Scientist: The target is a TAL effector repeat-containing protein from Xanthomonas, and the site is a patch of helices and adjoining loops toward the C-terminal end of this sequence.

Target: KIAKRGGVTAVEAVHAWRNALTGAPLNLTPEQVVAIASNIGGKQALETVQRLLPVLCQAPHDLTPEQVVAIASNGGGKQALETVQRLLPVLCQAPHDLTPEQVVAIASHDGGKQALETVQRLLPVLCQAPHDLTPEQVVAIASNGGGKQALESIFAQLSRPDPALAALTN

Starting minibinder: MSERERKVAEEAVRLMEEYVKQGLSNEEAARKIAKELEKKYGVKFVSPNQIIILYVMAEHGVPLIFPFRFVNQ

A model of the two together, with the target as the first chain:
């Protein structure tokens, strides 16, 4: 079923990248390479892992190879990896104050780029009055395919004026 | 989220679906459900907004197993 998402392109990408990714210095397992390749855009995700794994696993990002693979192993993994590179330091500082593990969790789904960008924008607002979500709730909502849409829907629902009160003020 | 908390959250979502189908607004349904479940299970929601959050999570296929807290009294 994972192979059907990537089809023939996934098989070709595994063959093309096998030695580059499983050998030194990256030392990924064949299973990890297949996991990355087996999604829409898997070729681009593999290319991006080759480029960014060393960067993300060193200061200031300090992710593990396993975390990088998790981010990459979804549809749009290239975009999620590039977004983590850009936003991990931002999201792990005030006012967001997320942990690297929380950022990885948000990123590790289809559409992880969009979820990360939405968390950057909405987390401070959702965690203040009148909404009063916890950061943990925001992360939980964001950490799914469609996390952007879920966060935006919640923000919209919680920002609506009470229809009965609004009618009275007109 | 404990098994009891999961049960209450799932029931809240089911009741939201039912009341919205009957024509209540999300706000009306959430307030009604909060009163019903607080009495039935002896819990306290932080606010009815937590029920709307659970409903939106279910609508988007987000697992309800992530923590939402009921306020102890």
């Amino acid at each position: 079923k994972i192979a059907k998402r990537g089809g023939v392109t996934a098989v070709e990408a595994v063959h093309a990248w096998r030695n580059a990714l499983t050998g030194a210095p990256l030392n990924l397992t064949p299973e990890q390479v297949v996991a990355i390749a087996s999604n829409i855009g898997g070729k681009q995700a593999l290319e991006t892992v080759q480029r960014l794994l060393p960067v993300l696993c060193q200061a200031p990002h300090d992710l593990t190879p396993e975390q990088v693979v998790a981010i990459a192993s979804n549809g749009g993994g290239k975009q999620a990896l590039e977004t983590v590179q850009r936003l991990l330091p931002v999201l792990c500082q005030a006012p967001h104050d997320l942990t690297p593990e929380q950022v990885v969790a948000i990123a590790s789904h289809d559409g992880g780029k969009q979820a990360l960008e939405t968390v950057q924008r909405l987390l401070p607002v959702l965690c203040q009055a009148p909404h009063d979500l916890t950061p943990e709730q925001v992360v939980a909502i964001a950490s799914n395919g469609g996390g952007k849409q879920a966060l935006e829907s919640i923000f919209a629902q919680l920002s609506r004026p009470d229809p009965a009160l609004a009618a009275l003020t007109n | 989220m404990s098994e009891r908390e999961r049960k209450v959250a799932e029931e809240a979502v089911r009741l939201m679906e039912e009341y919205v189908k009957q024509g209540l607004s999300n706000e009306e349904a959430a307030r009604k459900i909060a009163k019903e479940l607080e009495k039935k299970y002896g819990v306290k929601f932080v606010s009815p907004n937590q029920i709307i959050i659970l409903y939106v999570m279910a609508e988007h296929g987000v697992p309800l197993i992530f923590p939402f807290r009921f306020v102890n009294q």

Colleague: The structures and the changes in binding are all computed predictions, with no measurement behind them. The binder has 73 residues, so any residue numbered above that is the target's.

Scientist: Does the Glu27→Lys + Val62→Ile variant gain or lose affinity compared with the starting design?

Colleague: It gains a great deal of predicted affinity and becomes the current lead. Glu27, in the binder's second helix, only grazes Gln157 and Arg160. Lys27 hydrogen-bonds to the backbone of Leu158 and Arg160 and lies against Leu158 and Asp162, while neighboring Glu28 gains contact with Pro163. A positive side chain plausibly suits backbone carbonyls and a nearby acid. Loop residue 62 touches Asn144 either way, though its share of the gain isn't isolated.

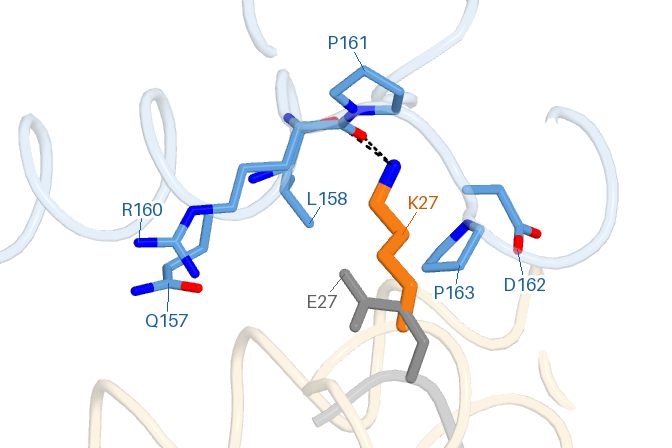
Glu27→Lys near target Leu158, Arg160 and Asp162, with the old side chain gray, the new one orange and target residues blue. In every panel, a dashed line is a polar contact in that particular model; the discussion ignores those that don't recur across predictions.

Scientist: Does the Lys27→Asn variant enhance binding?

Colleague: No, it sharply reduces predicted binding. Asn27 only brushes Pro161, the backbone hydrogen bonds disappear, and Glu28 leaves Pro163. This single mutation suggests that lysine's reach, its charge or both matter here.

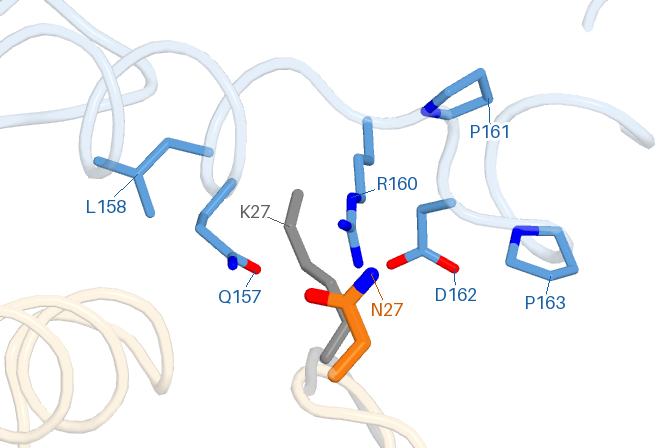
Lys27→Asn beside target Leu158, Arg160 and Pro161.

Scientist: Suppose I claim that Asn49→Tyr + Gln50→Thr binds better than the current lead. Do you agree?

Colleague: I disagree; it's predicted to bind worse. Both positions are in the binder's third helix. Tyr49 keeps the contact with Leu158 and adds a hydrogen bond to Asp162, but the shorter Thr50 loses glutamine's hydrogen bond to Gln137. That loss may outweigh the addition.

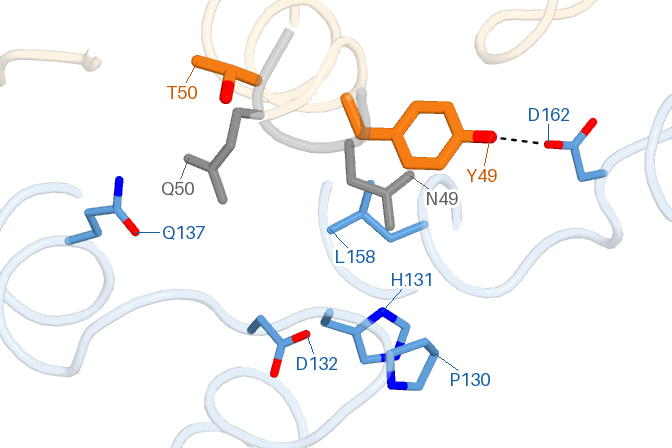
Asn49→Tyr + Gln50→Thr with target Gln137, Leu158 and Asp162.

Scientist: Pick the word for binding with Ile52→Ser + His60→Leu: stronger or weaker?

Colleague: Weaker, by a wide predicted margin. In the current lead's third helix, Ile52 rests against Gln157 and Leu158, and His60 against Ala150. The variant can't be placed reliably on the target, so its contacts are unknown. Losing isoleucine's nonpolar bulk could be costly, but either mutation may be responsible.

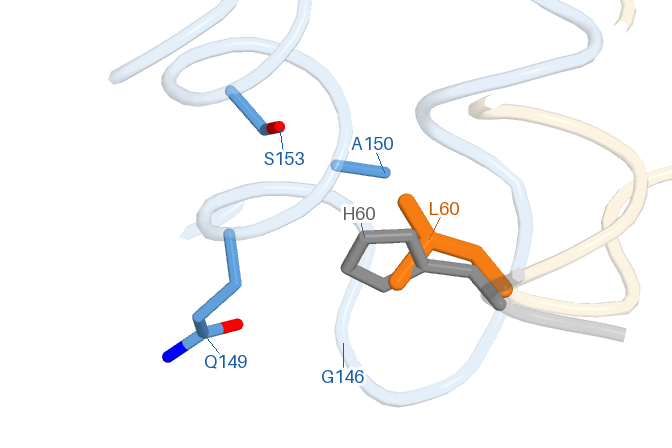
His60→Leu, with the variant laid onto the earlier design's pose, near target Gln149, Ala150 and Ser153.

Scientist: Does Lys27→Tyr + Asn49→Asp gain or lose affinity?

Colleague: It loses heavily in the prediction. Again there is no trustworthy bound arrangement to explain why. Both original residues touch Leu158, and I suspect tyrosine can't reproduce lysine's bonds to the target backbone, although Asp49 may contribute too.

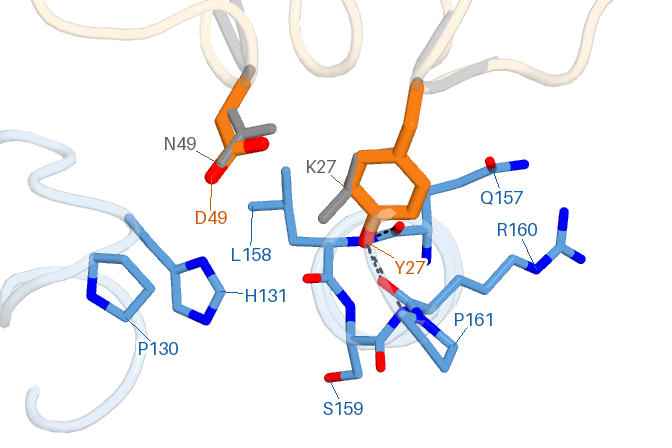
Lys27→Tyr + Asn49→Asp with target His131, Leu158 and Arg160.

Scientist: Is binding enhanced by Lys27→Glu + Arg31→Lys?

Colleague: No, modelled binding falls steeply. In the second helix, Lys31 forms a salt bridge with Asp162, where Arg31 only skimmed Ala164. But Glu27 gives up the backbone hydrogen bonds and puts a negative charge against that same aspartate. The new bridge apparently can't compensate.

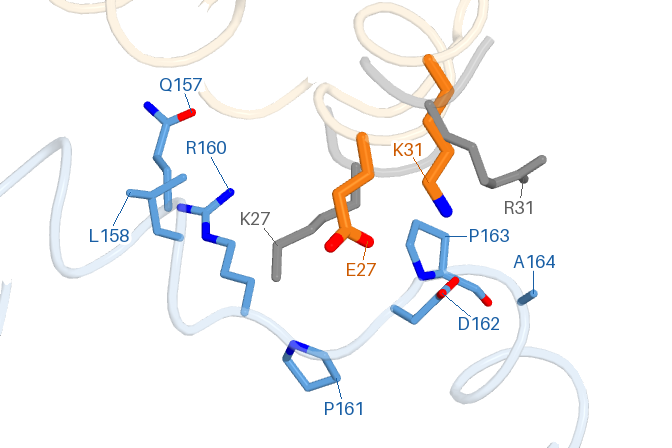
Lys27→Glu + Arg31→Lys around target Arg160, Asp162 and Ala164.

Scientist: Here's a claim: Val56→Ala is a better binder than the current lead. Agree or disagree?

Colleague: Disagree; it's expected to bind far worse. Val56, in the third helix, sits against Ser153 and Ile154, while alanine reaches only Ile154. Ile53 also loses Ile154, and Glu28 loses Pro163. New hydrogen bonds link Gln50 to the Asp132 backbone and the Ile65 backbone to Gln137, but they seem a poor exchange for snug packing.

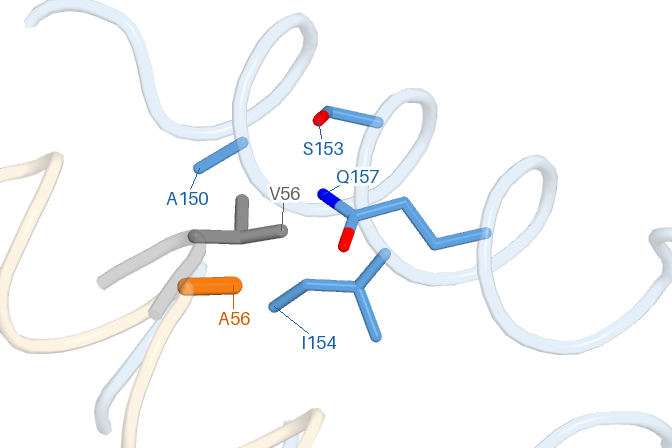
Val56→Ala facing target Ser153 and Ile154.

Scientist: Stronger or weaker with Glu28→Ala + Gln50→Arg?

Colleague: Weaker, as computed. Ala28 no longer reaches Pro163, and Arg50 hydrogen-bonds to the Asp132 backbone in place of Gln137, which the binder's Phe68 now touches. Both replacements of Gln50 so far accompany a loss, hinting that its bond to Gln137 is useful, but each comes with another mutation.

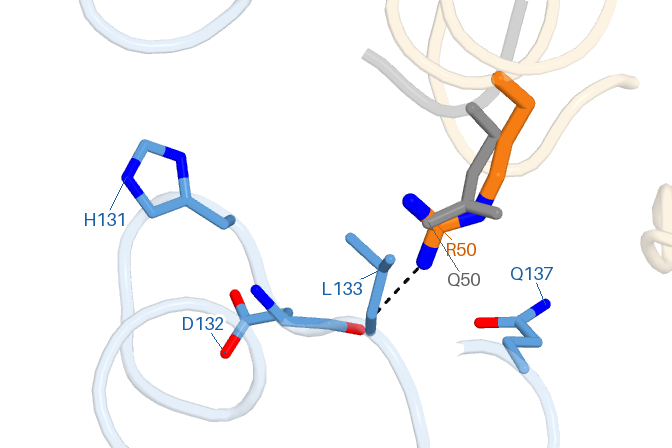
Gln50→Arg near target Asp132 and Gln137.

Scientist: Explain whether Arg69→Leu gains or loses affinity.

Colleague: It gains predicted affinity and becomes the current lead. Neither side chain at this loop position makes a lasting contact with the target. Nearby, though, Phe66 now meets Ile141, and Phe68 meets Glu136 and Gln137, while Ile52 loses Gln157 and Met57 loses Ile141. The benefit looks indirect, perhaps through how the loop settles.

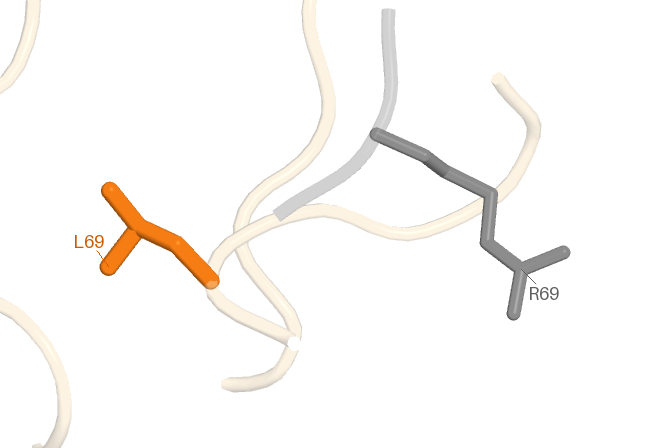
Arg69→Leu, with the old binder laid onto the new pose and no target residue close enough to draw.

Scientist: Does Ile53→Leu enhance binding?

Colleague: No, it reduces predicted binding. From the third helix, Ile53 nestles among Leu133, Ile154 and Leu158. Leucine keeps only Ile154 of those and touches Gln137 and Ile141 instead. Asn49 gains hydrogen bonds to the backbone of Pro130 and His131, and Phe66 reaches Ala140, but Pro67 loses Glu136 and Gln137, and Phe68 loses Gln137. The two side chains are the same size, so branching probably determines the fit.

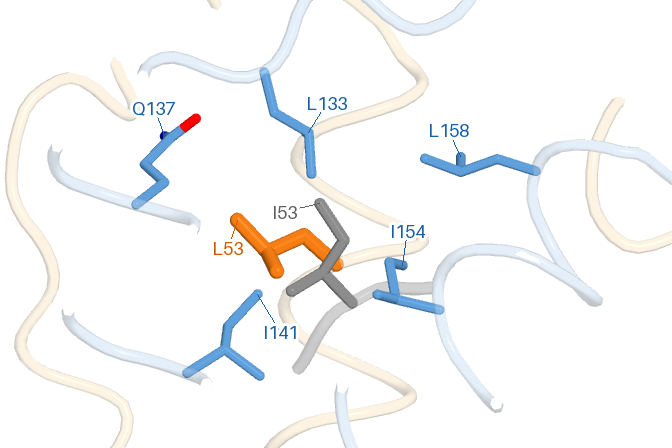
Ile53→Leu among target Leu133, Ile141, Ile154 and Leu158.

Scientist: Would you agree or disagree that Asn26→Leu + Asn49→Glu binds better than the current lead?

Colleague: Agree, it's predicted to bind better, and both mutations carry forward. In the second helix, Leu26 trades a hydrogen bond to Gln157 for packing against that residue. Glu49 lies against Leu158 as asparagine did. Leucine may cover the glutamine's carbon chain well, but the contacts don't reveal which mutation helps.

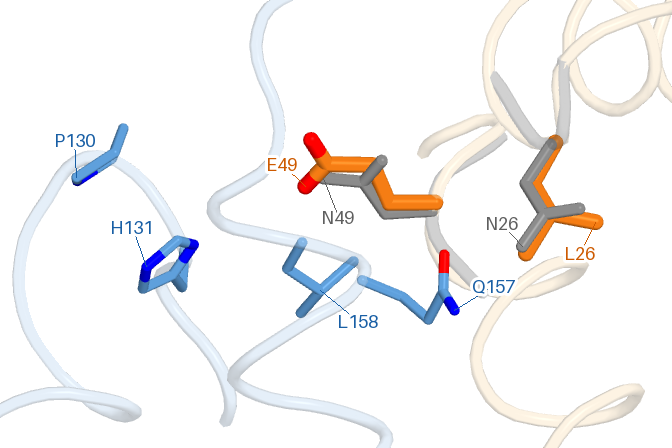
Asn26→Leu + Asn49→Glu beside target Gln157 and Leu158.

Scientist: Which word fits binding with Glu28→Met, stronger or weaker?

Colleague: Neither; it's predicted to be about equal, so the current lead keeps Glu28. Methionine gives up the contact with Pro163, and Ile53 loses Leu158, at little apparent cost. Touching Pro163 therefore seems dispensable.

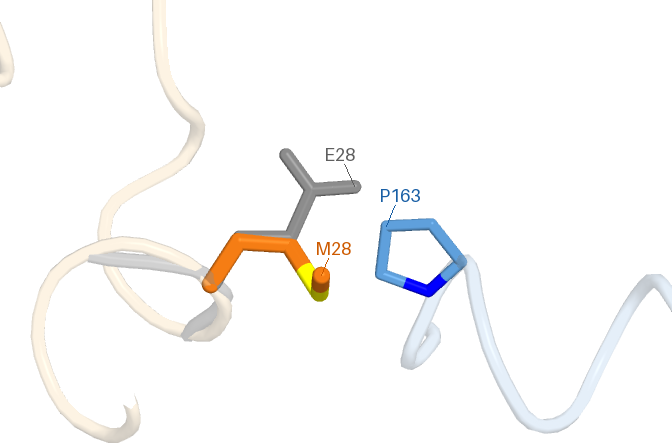
Glu28→Met near target Pro163.

Scientist: Is affinity gained or lost with Phe66→His?

Colleague: Lost, and the computed drop is large. Phe66, in the binder's loop, spans Gln137 and Ile141. Histidine still touches Gln137, and even hydrogen-bonds to it, but leaves Ile141. Pro67 loses both its Glu136 contact and its backbone hydrogen bond to Gln137, and Val56 loses Ser153. The larger, nonpolar ring probably anchors this loop in a way histidine can't.

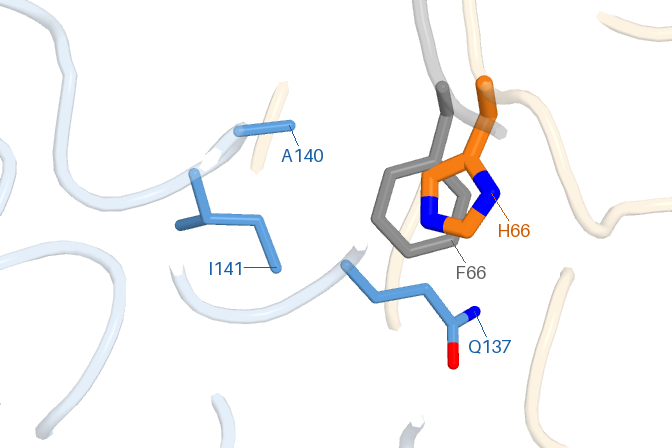
Phe66→His with target Gln137, Ala140 and Ile141.

Scientist: Does the Lys27→Gln + Glu49→Ile variant improve binding?

Colleague: No, it lowers modelled binding. Gln27 touches Asp162 but lacks lysine's backbone hydrogen bonds, while Ile49 preserves the Leu158 contact. Ile53 exchanges Leu158 for Ile141, Glu28 leaves Pro163, and Phe68 leaves Gln137. Losing lysine is the likelier cause, given the other variants at 27, though Ile49 can't be cleared.

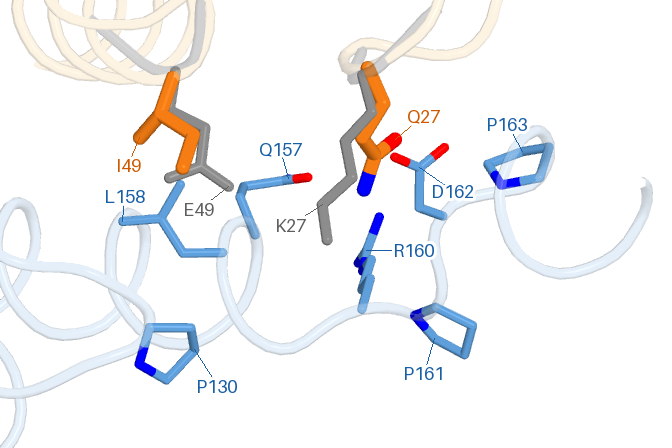
Lys27→Gln + Glu49→Ile near target Leu158, Arg160 and Asp162.

Scientist: Take the claim that Leu26→Pro + His60→Tyr binds better than the current lead. Agree or disagree?

Colleague: Disagree; its predicted binding is worse. Tyr60 adds Ser153 to histidine's contacts with Gln149 and Ala150, Ile52 regains Gln157, and Val56 reaches Ala150. However, Pro26 keeps little of leucine's contact with Gln157, and Phe68 loses Gln137. Proline may also constrain the helix awkwardly, but the two mutations' effects can't be separated.

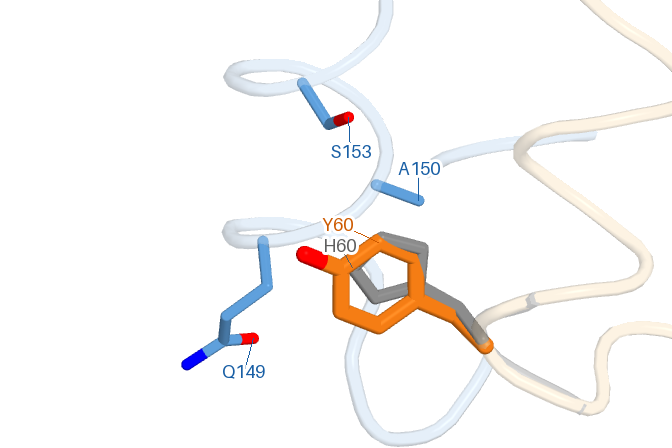
His60→Tyr facing target Gln149, Ala150 and Ser153.

Scientist: Which design comes out best overall?

Colleague: The one carrying Asn26→Leu + Glu27→Lys + Asn49→Glu + Val62→Ile + Arg69→Leu. It's predicted to bind far better than the start, and its interface is modelled with confidence.

Its sequence is: MSERERKVAEEAVRLMEEYVKQGLSLKEAARKIAKELEKKYGVKFVSPEQIIILYVMAEHGIPLIFPFLFVNQ

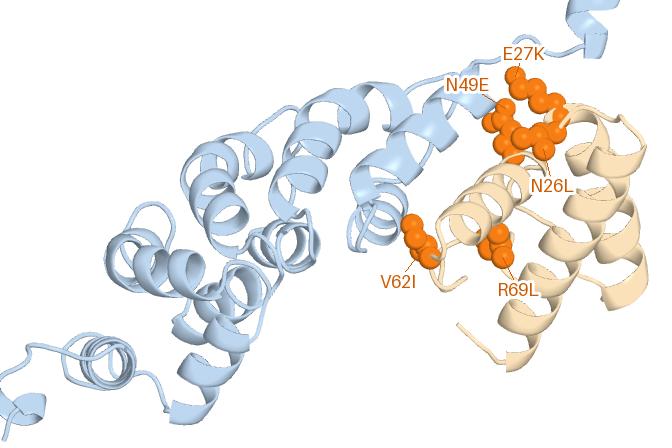
The whole final complex, with the target pale blue, the binder pale orange and side chains that differ from the start as orange spheres.

Scientist: So what does this target want from a binder?

Colleague: The predictions favor a long, positive lysine at 27, reaching the backbone of Leu158 and Arg160 beside Asp162. They favor beta-branched nonpolar residues in the third helix, with Ile53 among Leu133, Ile154 and Leu158, and Val56 against Ser153 and Ile154. In the loop, they favor Phe66 across Gln137 and Ile141, and leucine over arginine at 69.

Leu26, Glu49, Gln50, Ile52, His60 and Ile62 also belong to the favored design, but their support comes only from paired mutations. Position 28 looks more forgiving.

The predictions argue against a short or acidic residue at 27, a smaller one at 56, different branching at 53 and a polar ring at 66. They also warn against giving up close nonpolar packing just to add a hydrogen bond.